# Refining a minibinder against Leptospira OmpA

A phenylalanine sits on a β-strand of the cell envelope biogenesis protein OmpA from Leptospira, its aromatic ring set among aliphatic and charged neighbors. That strand and its surroundings were the target of a 67-residue minibinder.

Target sequence: MESSSLEFAILFVAGSSELEKQSLDRLRENLNPSVFSQIGYITLIGSADASGHLTMNRRLVKERIRVVESYLFSLGFPKEKIRKIFLDPSFGRSPEERRLLRSVRIQYKIETLK

Starting binder: MELLKATFQPPDPNIPHDNYEAQKQYPALLGEKNGIYYAFYEFEGKKIEKSAPSTEDLFEKVKDHIE

Modelled complex:
């Protein structure tokens, strides 16, 4: 059995759990019911830019993961196959680095029969 | 290699899906270098290092070691 490791990022609006528009398209393109049977576990890695209050930023990490998890559940992916990693907020060194910290990274393997 | 504080949360079949607070959580420092992921944590008074080429494999190694 062969497997391929895949990773992509879902970006969020600053200070919120609202997805950037392109992120919803990315979710739909990469993760949809047609591939679910080929996936074992999905790992969600949540992060936040540390500007502002630490407690609020830790809450954003949890909320952002919940948004992605709820998407997967709504399409029938089982919650018991979702693994979560909550990163403490980090301080980005540039506006682009801070934008990339406002994210959930999604990692999984697709199994192909051979 | 830069290390970030992290909390690993596997699903637990004995706990309702919606109950994040009741699920097991494993604190660790997470690092990445040259495409390899590292987890550093303490178990039974000893400092432990695990590594893997993916977070999925890393998660399994940490879970298998602690359980």
């Amino acid at each position: 059995m062969e497997s391929s490791s895949l990773e992509f990022a879902i970006l969020f609006v600053a200070g919120s759990s609202e997805l950037e528009k392109q992120s919803l398209d990315r979710l739909r393109e990469n993760l949809n019911p047609s591939v679910f049977s080929q996936i074992g576990y999905i790992t969600l890695i949540g992060s936040a830019d540390a500007s502002g209050h630490l407690t609020m930023n830790r809450r954003l990490v949890k909320e952002r993961i919940r948004v992605v998890e709820s998407y997967l559940f709504s399409l029938g992916f089982p919650k018991e196959k979702i693994r979560k990693i909550f990163l403490d907020p980090s301080f980005g060194r540039s506006p682009e680095e801070r934008r990339l910290l406002r994210s959930v990274r999604i990692q999984y393997k697709i199994e192909t029969l051979k | 290699m830069e290390l970030l504080k992290a909390t690993f949360q596997p699903p637990d079949p004995n706990i309702p899906h919606d109950n994040y607070e009741a699920q097991k959580q494993y604190p660790a420092l997470l690092g990445e270098k040259n495409g390899i992921y590292y987890a550093f944590y303490e178990f039974e008074g000893k400092k432990i290092e695990k590594s893997a080429p993916s977070t999925e494999d890393l998660f399994e190694k940490v879970k298998d070691h602690i359980e």

All structures and outcomes here came from computation, not from measurements of affinity.

At the start, the binder's first strand paired with the target's, forming backbone hydrogen bonds to target Lys84, Phe86 and Asp88. A binder loop reached target Lys62, Arg66 and Glu69, and the binder's helix lay over target Ile45, Arg83, Ile85, Gln107 and Lys109. Each variant was compared with the parent sequence, the best design up to that point. Changes are named by binder position.

## 1. A6L

Ala6, in the binder's first strand, only grazed target Ile85, Phe86 and Leu87. Leucine was predicted to diminish binding severely, and no reliable complex emerged. The larger side chain may have crowded the paired strands.

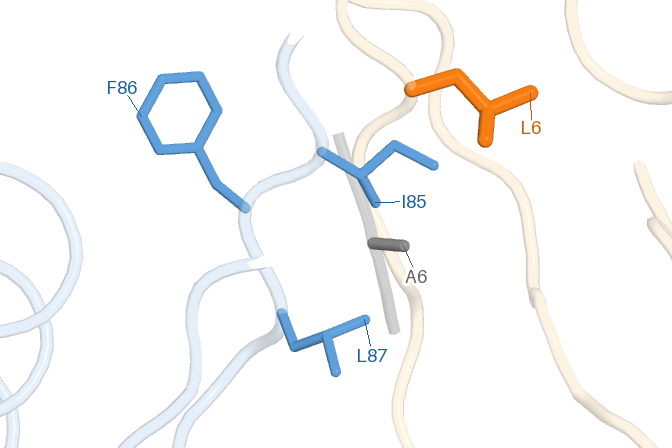
A6L laid onto the parent's pose by target Ile85, Phe86 and Leu87, with the old side chain gray, the new one orange and target residues blue. Dashes in these pictures mark polar contacts in a single prediction; the text goes by what most predictions agree on, which may be fewer bonds.

## 2. A6I and F59D

Isoleucine replaced binder Ala6, while aspartate replaced Phe59, a helix residue resting on target Arg83 and Ile85. The variant greatly underperformed in silico, with no dependable pose. Either crowding at position 6 or a charge against target Ile85 could have been responsible.

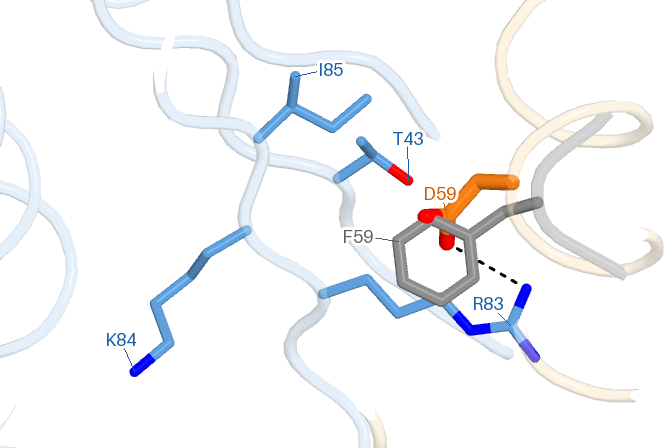
F59D with target Thr43, Arg83, Lys84 and Ile85.

## 3. Q9D

Gln9, in the binder's strand, made a backbone hydrogen bond with target Lys84 and lay against both Lys84 and Phe86. With aspartate, predicted binding was sharply reduced and the placement became uncertain. Although a lysine was nearby, aspartate is short and favors strands poorly, so it probably covered this surface badly.

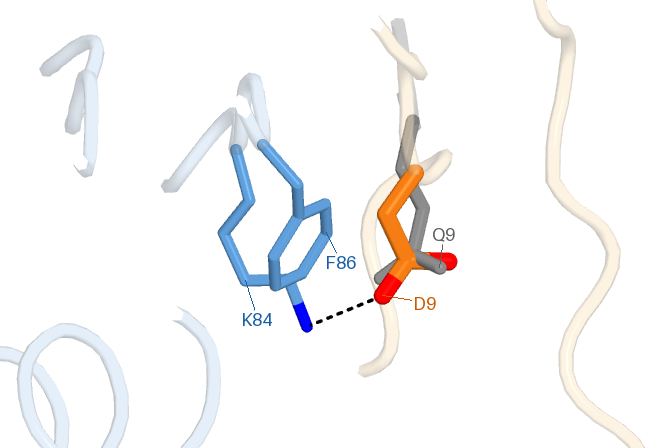
Q9D with target Lys84 and Phe86.

## 4. D18Y

Asp18, in the binder's loop, had no consistent target partner. Tyrosine left predicted binding essentially unchanged, and the parent sequence stayed. The residue's backbone formed a hydrogen bond to target Arg66, but the ring apparently found nothing useful to cover.

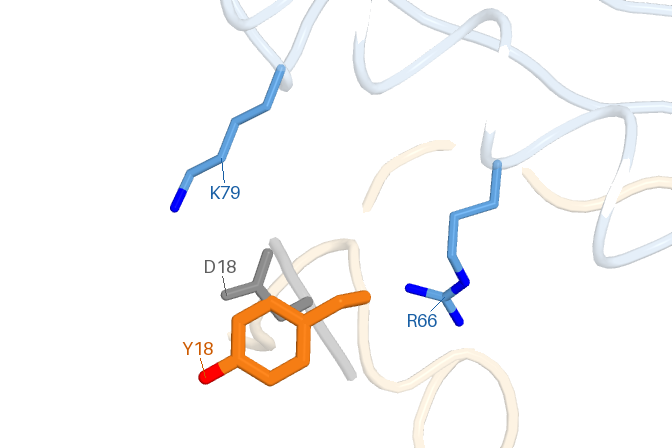
D18Y with target Arg66 and Lys79.

## 5. F8W and E56D

Binder Phe8, a strand residue lying on target Ile85, became tryptophan. Binder Glu56, a helix residue that touched target Lys109 and hydrogen-bonded through its backbone to target Arg83, became aspartate. Together they were predicted to be very harmful, and the binder found no convincing position. A bulkier ring or a shorter acid could each have disturbed the fit.

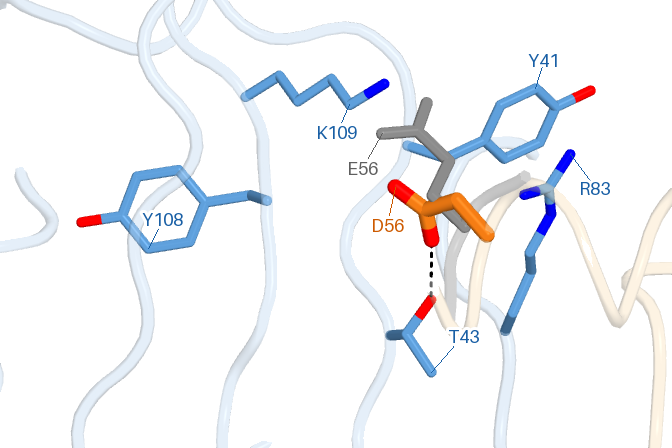
E56D with target Tyr41, Thr43, Arg83, Tyr108 and Lys109.

## 6. L30Q

Leu30, in the binder's second strand, brushed target Leu87. Glutamine there underperformed badly in silico and gave no trustworthy complex. So faint a contact hardly explains the loss; the leucine may have supported the binder's own fold.

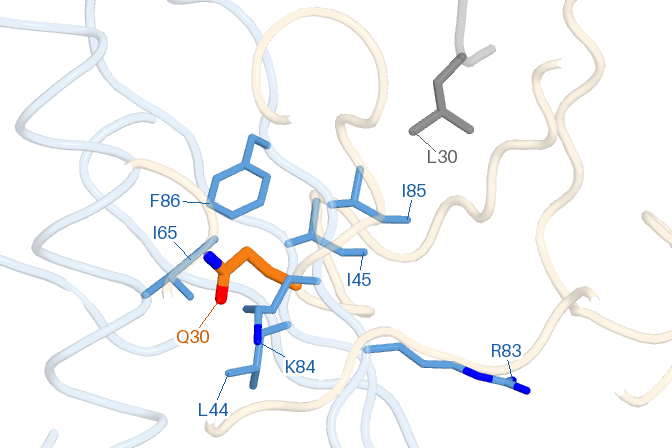
L30Q laid onto the parent's pose, with target Ile45, Ile85 and Phe86 among the residues shown.

## 7. Q9M

Binder Gln9, lying across target Lys84 and Phe86, was changed to methionine. This was predicted to boost binding, and the variant became the parent sequence. Met9 kept the same partners and backbone hydrogen bond, while binder Glu56 lost touch with target Lys109. A long, flexible, nonpolar chain plausibly suited the aromatic ring and the lysine's hydrocarbon stem better than an amide or a short acid.

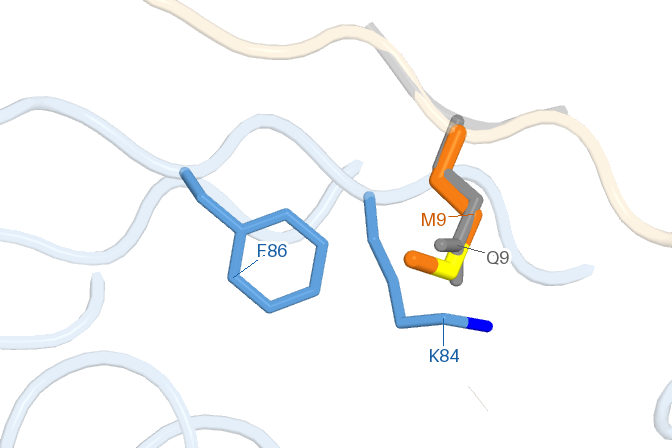
Q9M with target Lys84 and Phe86.

## 8. F8Q

Glutamine alone was substituted for binder Phe8, which leaned on target Ile85. Predicted binding was greatly reduced, and no well-defined pose remained. A polar amide was probably a poor replacement for a ring covering that hydrophobic residue.

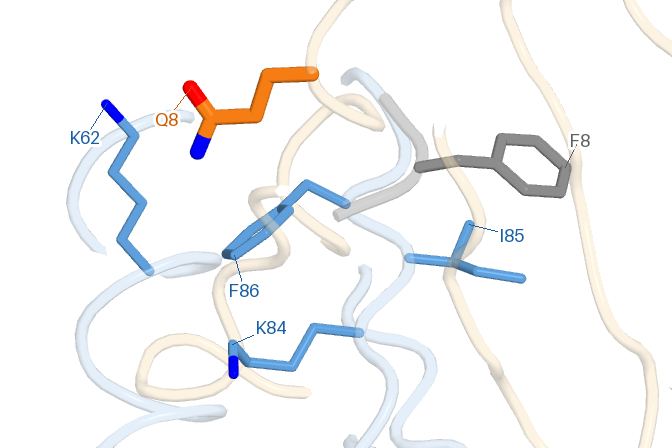
F8Q laid onto the parent's pose by target Lys62, Lys84, Ile85 and Phe86.

## 9. F59Y

Binder Phe59, against target Arg83 and Ile85, received a hydroxyl group. The variant outperformed the parent sequence in silico and replaced it.

Tyr59 now bridged target Ile45 and Ile85. Binder Leu4, Glu56 and Lys63 gained contact with target Asp88, Gln107 and Arg83, respectively. Hydrogen bonds from binder Tyr37 and Thr55 to target Gln107 disappeared, as did the one from binder Glu56 to target Arg83. The benefit seemed to come from a resettled helix, since the hydroxyl showed no hydrogen bond to the target.

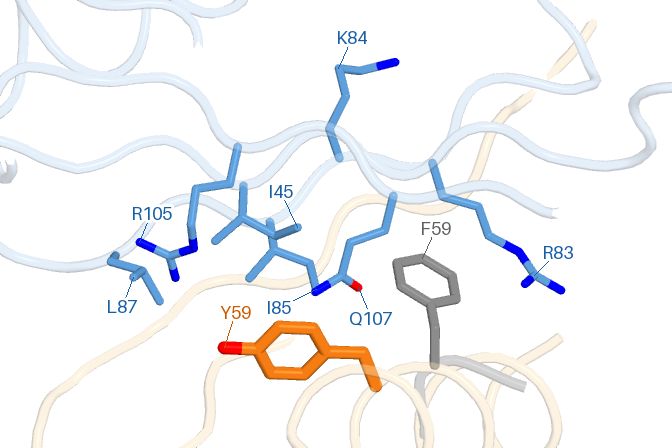
F59Y with target residues including Ile45, Arg83, Ile85 and Gln107.

## 10. E56Q

Binder Glu56, by now hydrogen-bonded to target Ser5 and touching target Gln107, was changed to its amide. Predicted binding improved, and the change was carried forward. Gln56 lay against both residues and hydrogen-bonded to the backbone of target Tyr108, while binder Thr55 regained its bond to target Gln107. Unlike a carboxylate, an amide can donate hydrogen bonds, although simply shedding the negative charge may also have helped.

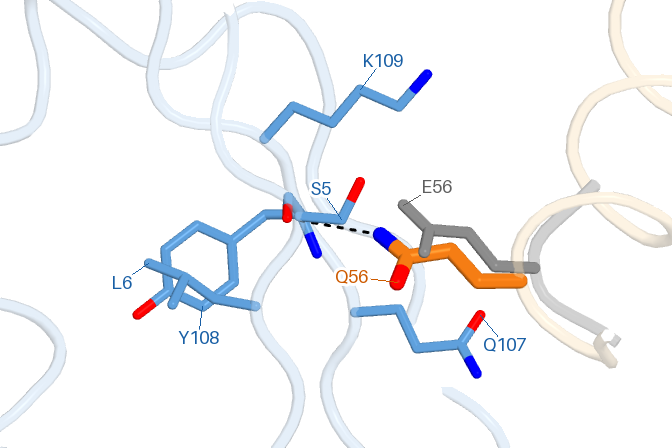
E56Q with target Ser5, Gln107, Tyr108 and Lys109.

## 11. T7G and E60A

Glycine replaced binder Thr7, which paired with the backbone of target Phe86 and lay against that residue. Alanine replaced Glu60, a binder helix residue only just reaching target Arg83 and Lys109. The pair was predicted to diminish binding drastically, leaving the pose unresolved. Glycine could have loosened the strand and uncovered the target's ring, but neither change was tested alone.

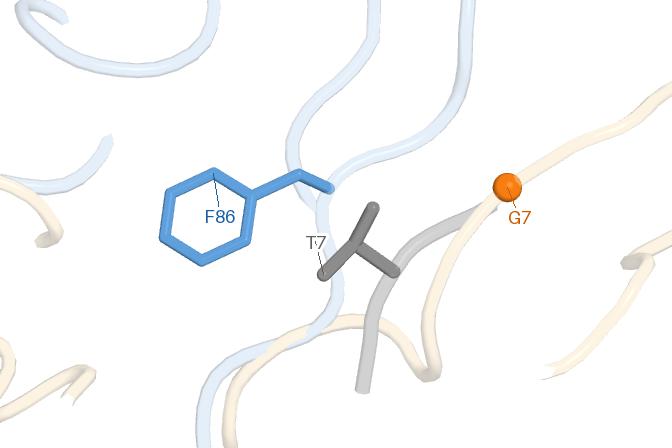
T7G laid onto the parent's pose by target Phe86.

## 12. E60K

The charge of binder Glu60, at the fringe of target Arg83 and Lys109, was reversed. This was predicted to be harmful. Lys60 grazed only Arg83, and binder Gln56 lost its hydrogen bond to target Tyr108. Repulsion from the two basic target residues was a likely cause.

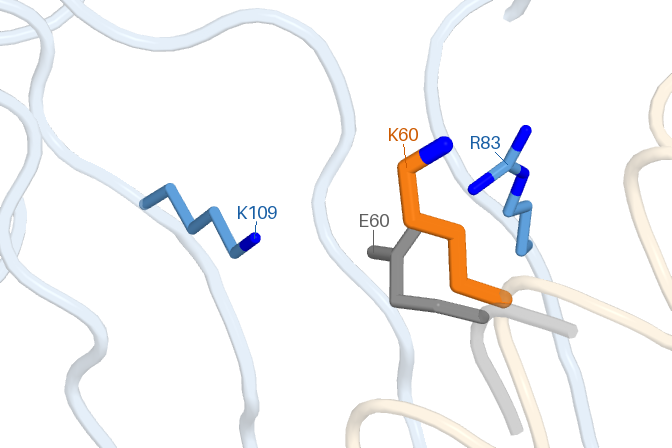
E60K with target Arg83 and Lys109.

## 13. Y59F

Binder Tyr59, spanning target Ile45 and Ile85, was returned to phenylalanine. The variant underperformed in silico by a wide margin. The ring moved back to target Arg83 and Ile85, and binder Ala6, Gln56 and Lys63 lost their links to target Leu87, Tyr108 and Arg83, respectively. This supported the idea that tyrosine set the helix's position for its neighbors.

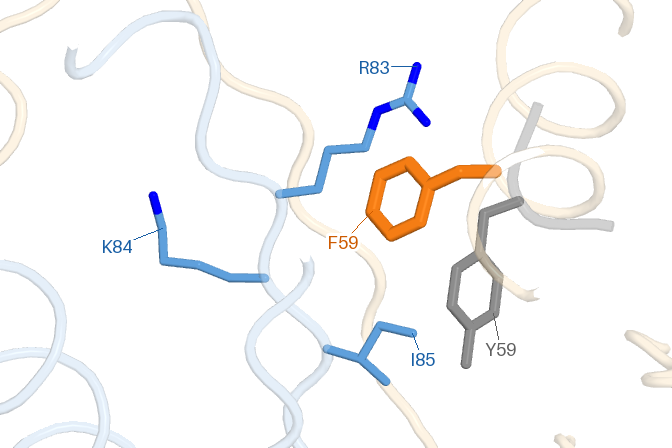
Y59F, with the old binder laid onto the new pose, beside target Arg83, Lys84 and Ile85.

## 14. Y20I

Tyr20, in the binder's loop, touched target Lys62, Arg66, Lys84 and Phe86 and hydrogen-bonded to target Glu69. Isoleucine was predicted to be severely harmful, and no credible arrangement was found. It offered neither a broad ring nor a hydroxyl, both of which probably helped anchor the loop.

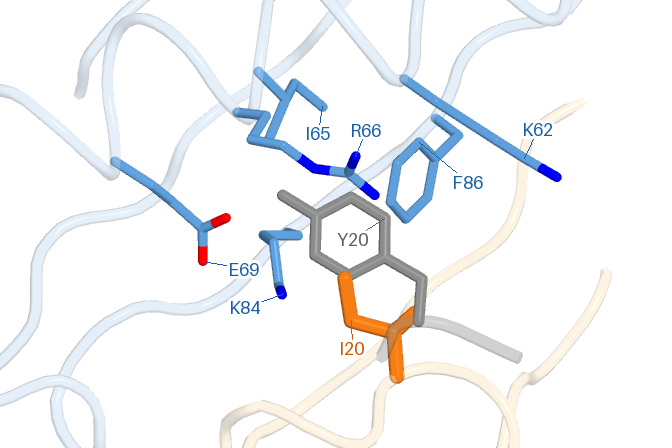
Y20I with target Lys62, Ile65, Arg66, Glu69, Lys84 and Phe86.

## 15. A22G

Ala22, also in the binder's loop, made no lasting contact with the target. Glycine was predicted to be harmless but no improvement, so it was not kept. It too made no steady contact. A backbone hydrogen bond from binder Asp18 to target Arg66 vanished, suggesting that this bond mattered little.

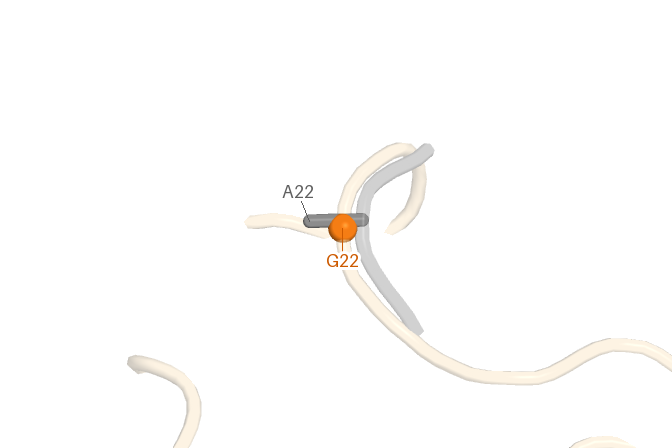
A22G, with no target residue close enough to be drawn.

## 16. M9Y and H17Y

Tyrosines replaced binder Met9, on target Lys84 and Phe86, and binder His17, a loop residue against target Lys79. Predicted binding fell steeply, and the complex could not be modelled reliably. A rigid ring may not have fitted where methionine could bend, though the loop change could equally have been at fault.

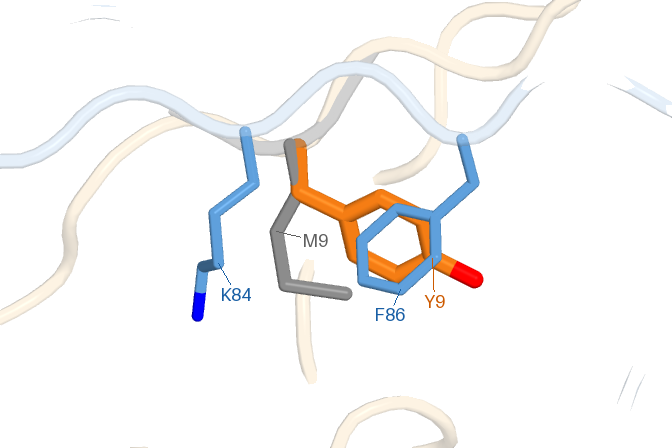
M9Y with target Lys84 and Phe86.

## 17. T7I and K63F

Binder Thr7, paired with target Phe86, became isoleucine, and Lys63, a binder helix residue against target Arg83, became phenylalanine. The combination was predicted to be helpful and formed the new parent sequence.

Ile7 preserved the backbone hydrogen bond and the contact with target Phe86, while Phe63 covered target Arg83 and Ile85. Isoleucine keeps threonine's strand-favoring branch but is more hydrophobic, and phenylalanine removed a positive charge beside an arginine. Either or both could explain the gain.

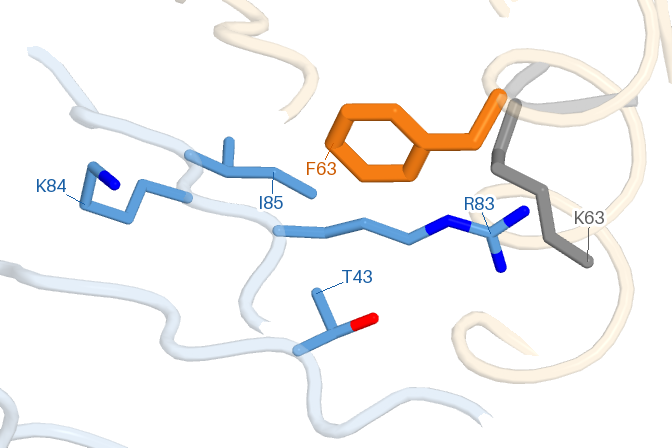
K63F with target Thr43, Arg83, Lys84 and Ile85.

## 18. E60Y

Binder Glu60, now in a salt bridge with target Lys109, was changed to tyrosine. The variant performed about as well as the parent sequence in silico and was not adopted. Tyr60 rested against target Lys109, so contact with the lysine's stem may have offset the lost charge pair.

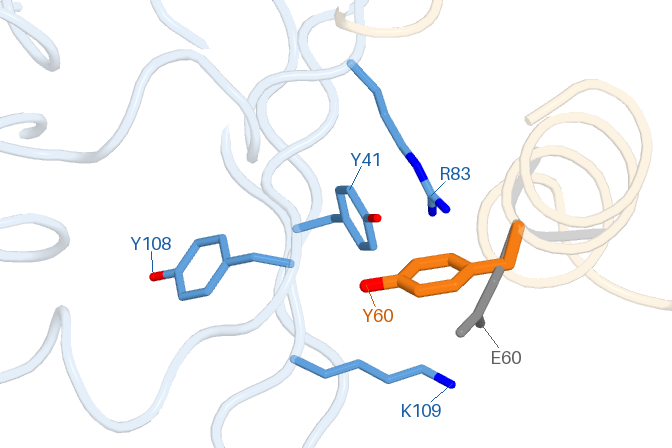
E60Y with target Tyr41, Arg83, Tyr108 and Lys109.

## 19. Q56K

Lysine replaced binder Gln56, which touched target Gln107 and hydrogen-bonded to the backbone of target Tyr108. Predicted binding was about unchanged, and glutamine stayed. Lys56 lay along target Ser5, Gln107, Tyr108 and Lys109. That broader contact perhaps balanced the missing hydrogen bond and the like charge of target Lys109.

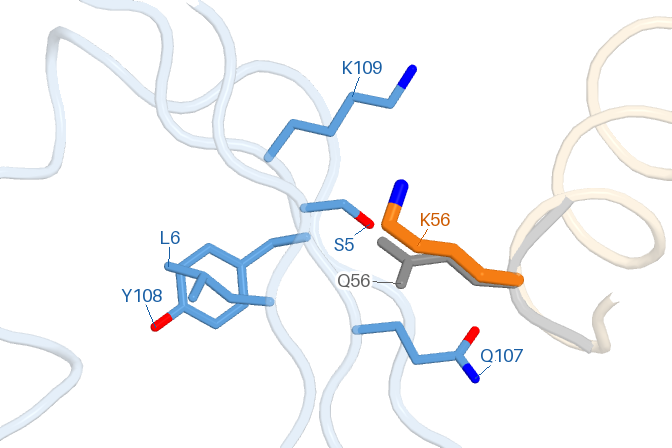
Q56K with target Ser5, Gln107, Tyr108 and Lys109.

## The resulting design

The best design was variant 17, carrying T7I, Q9M, E56Q, F59Y and K63F. It far outperformed the starting binder in silico, with a confidently modelled interface.

Final binder: MELLKAIFMPPDPNIPHDNYEAQKQYPALLGEKNGIYYAFYEFEGKKIEKSAPSTQDLYEKVFDHIE

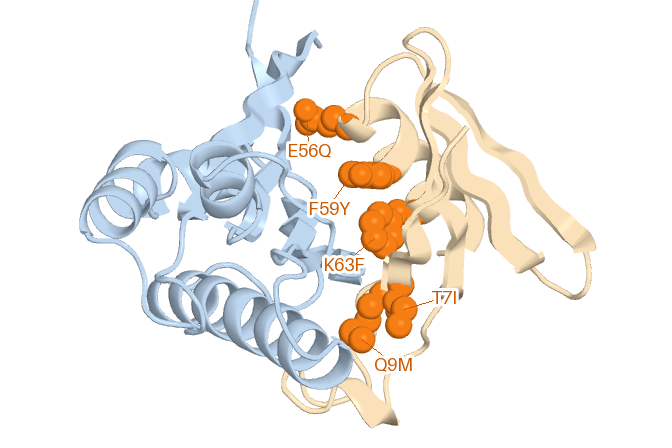
The final complex, with the target pale blue, the binder pale orange and side chains that differ from the start as orange spheres.

## What the predictions favored

The predictions favored a binder strand paired with target Lys84, Phe86 and Asp88. Along it, they preferred small alanine at position 6, phenylalanine at 8 against target Ile85, and flexible methionine at 9 over target Lys84 and Phe86. Binder Tyr20, reaching target Glu69, and Leu30, possibly supporting the fold, were also worth keeping.

On the binder's helix, they favored tyrosine at 59 across target Ile45 and Ile85, glutamine or lysine at 56 near target Gln107, and glutamate or tyrosine at 60 beside target Lys109. Hydrophobic Ile7 and Phe63 were predicted to help as a pair.

The predictions argued against extra bulk at binder position 6, glutamine at 8 or 30, aspartate at 9, isoleucine at 20, phenylalanine at 59, and a positive charge at 60 facing target Arg83 and Lys109.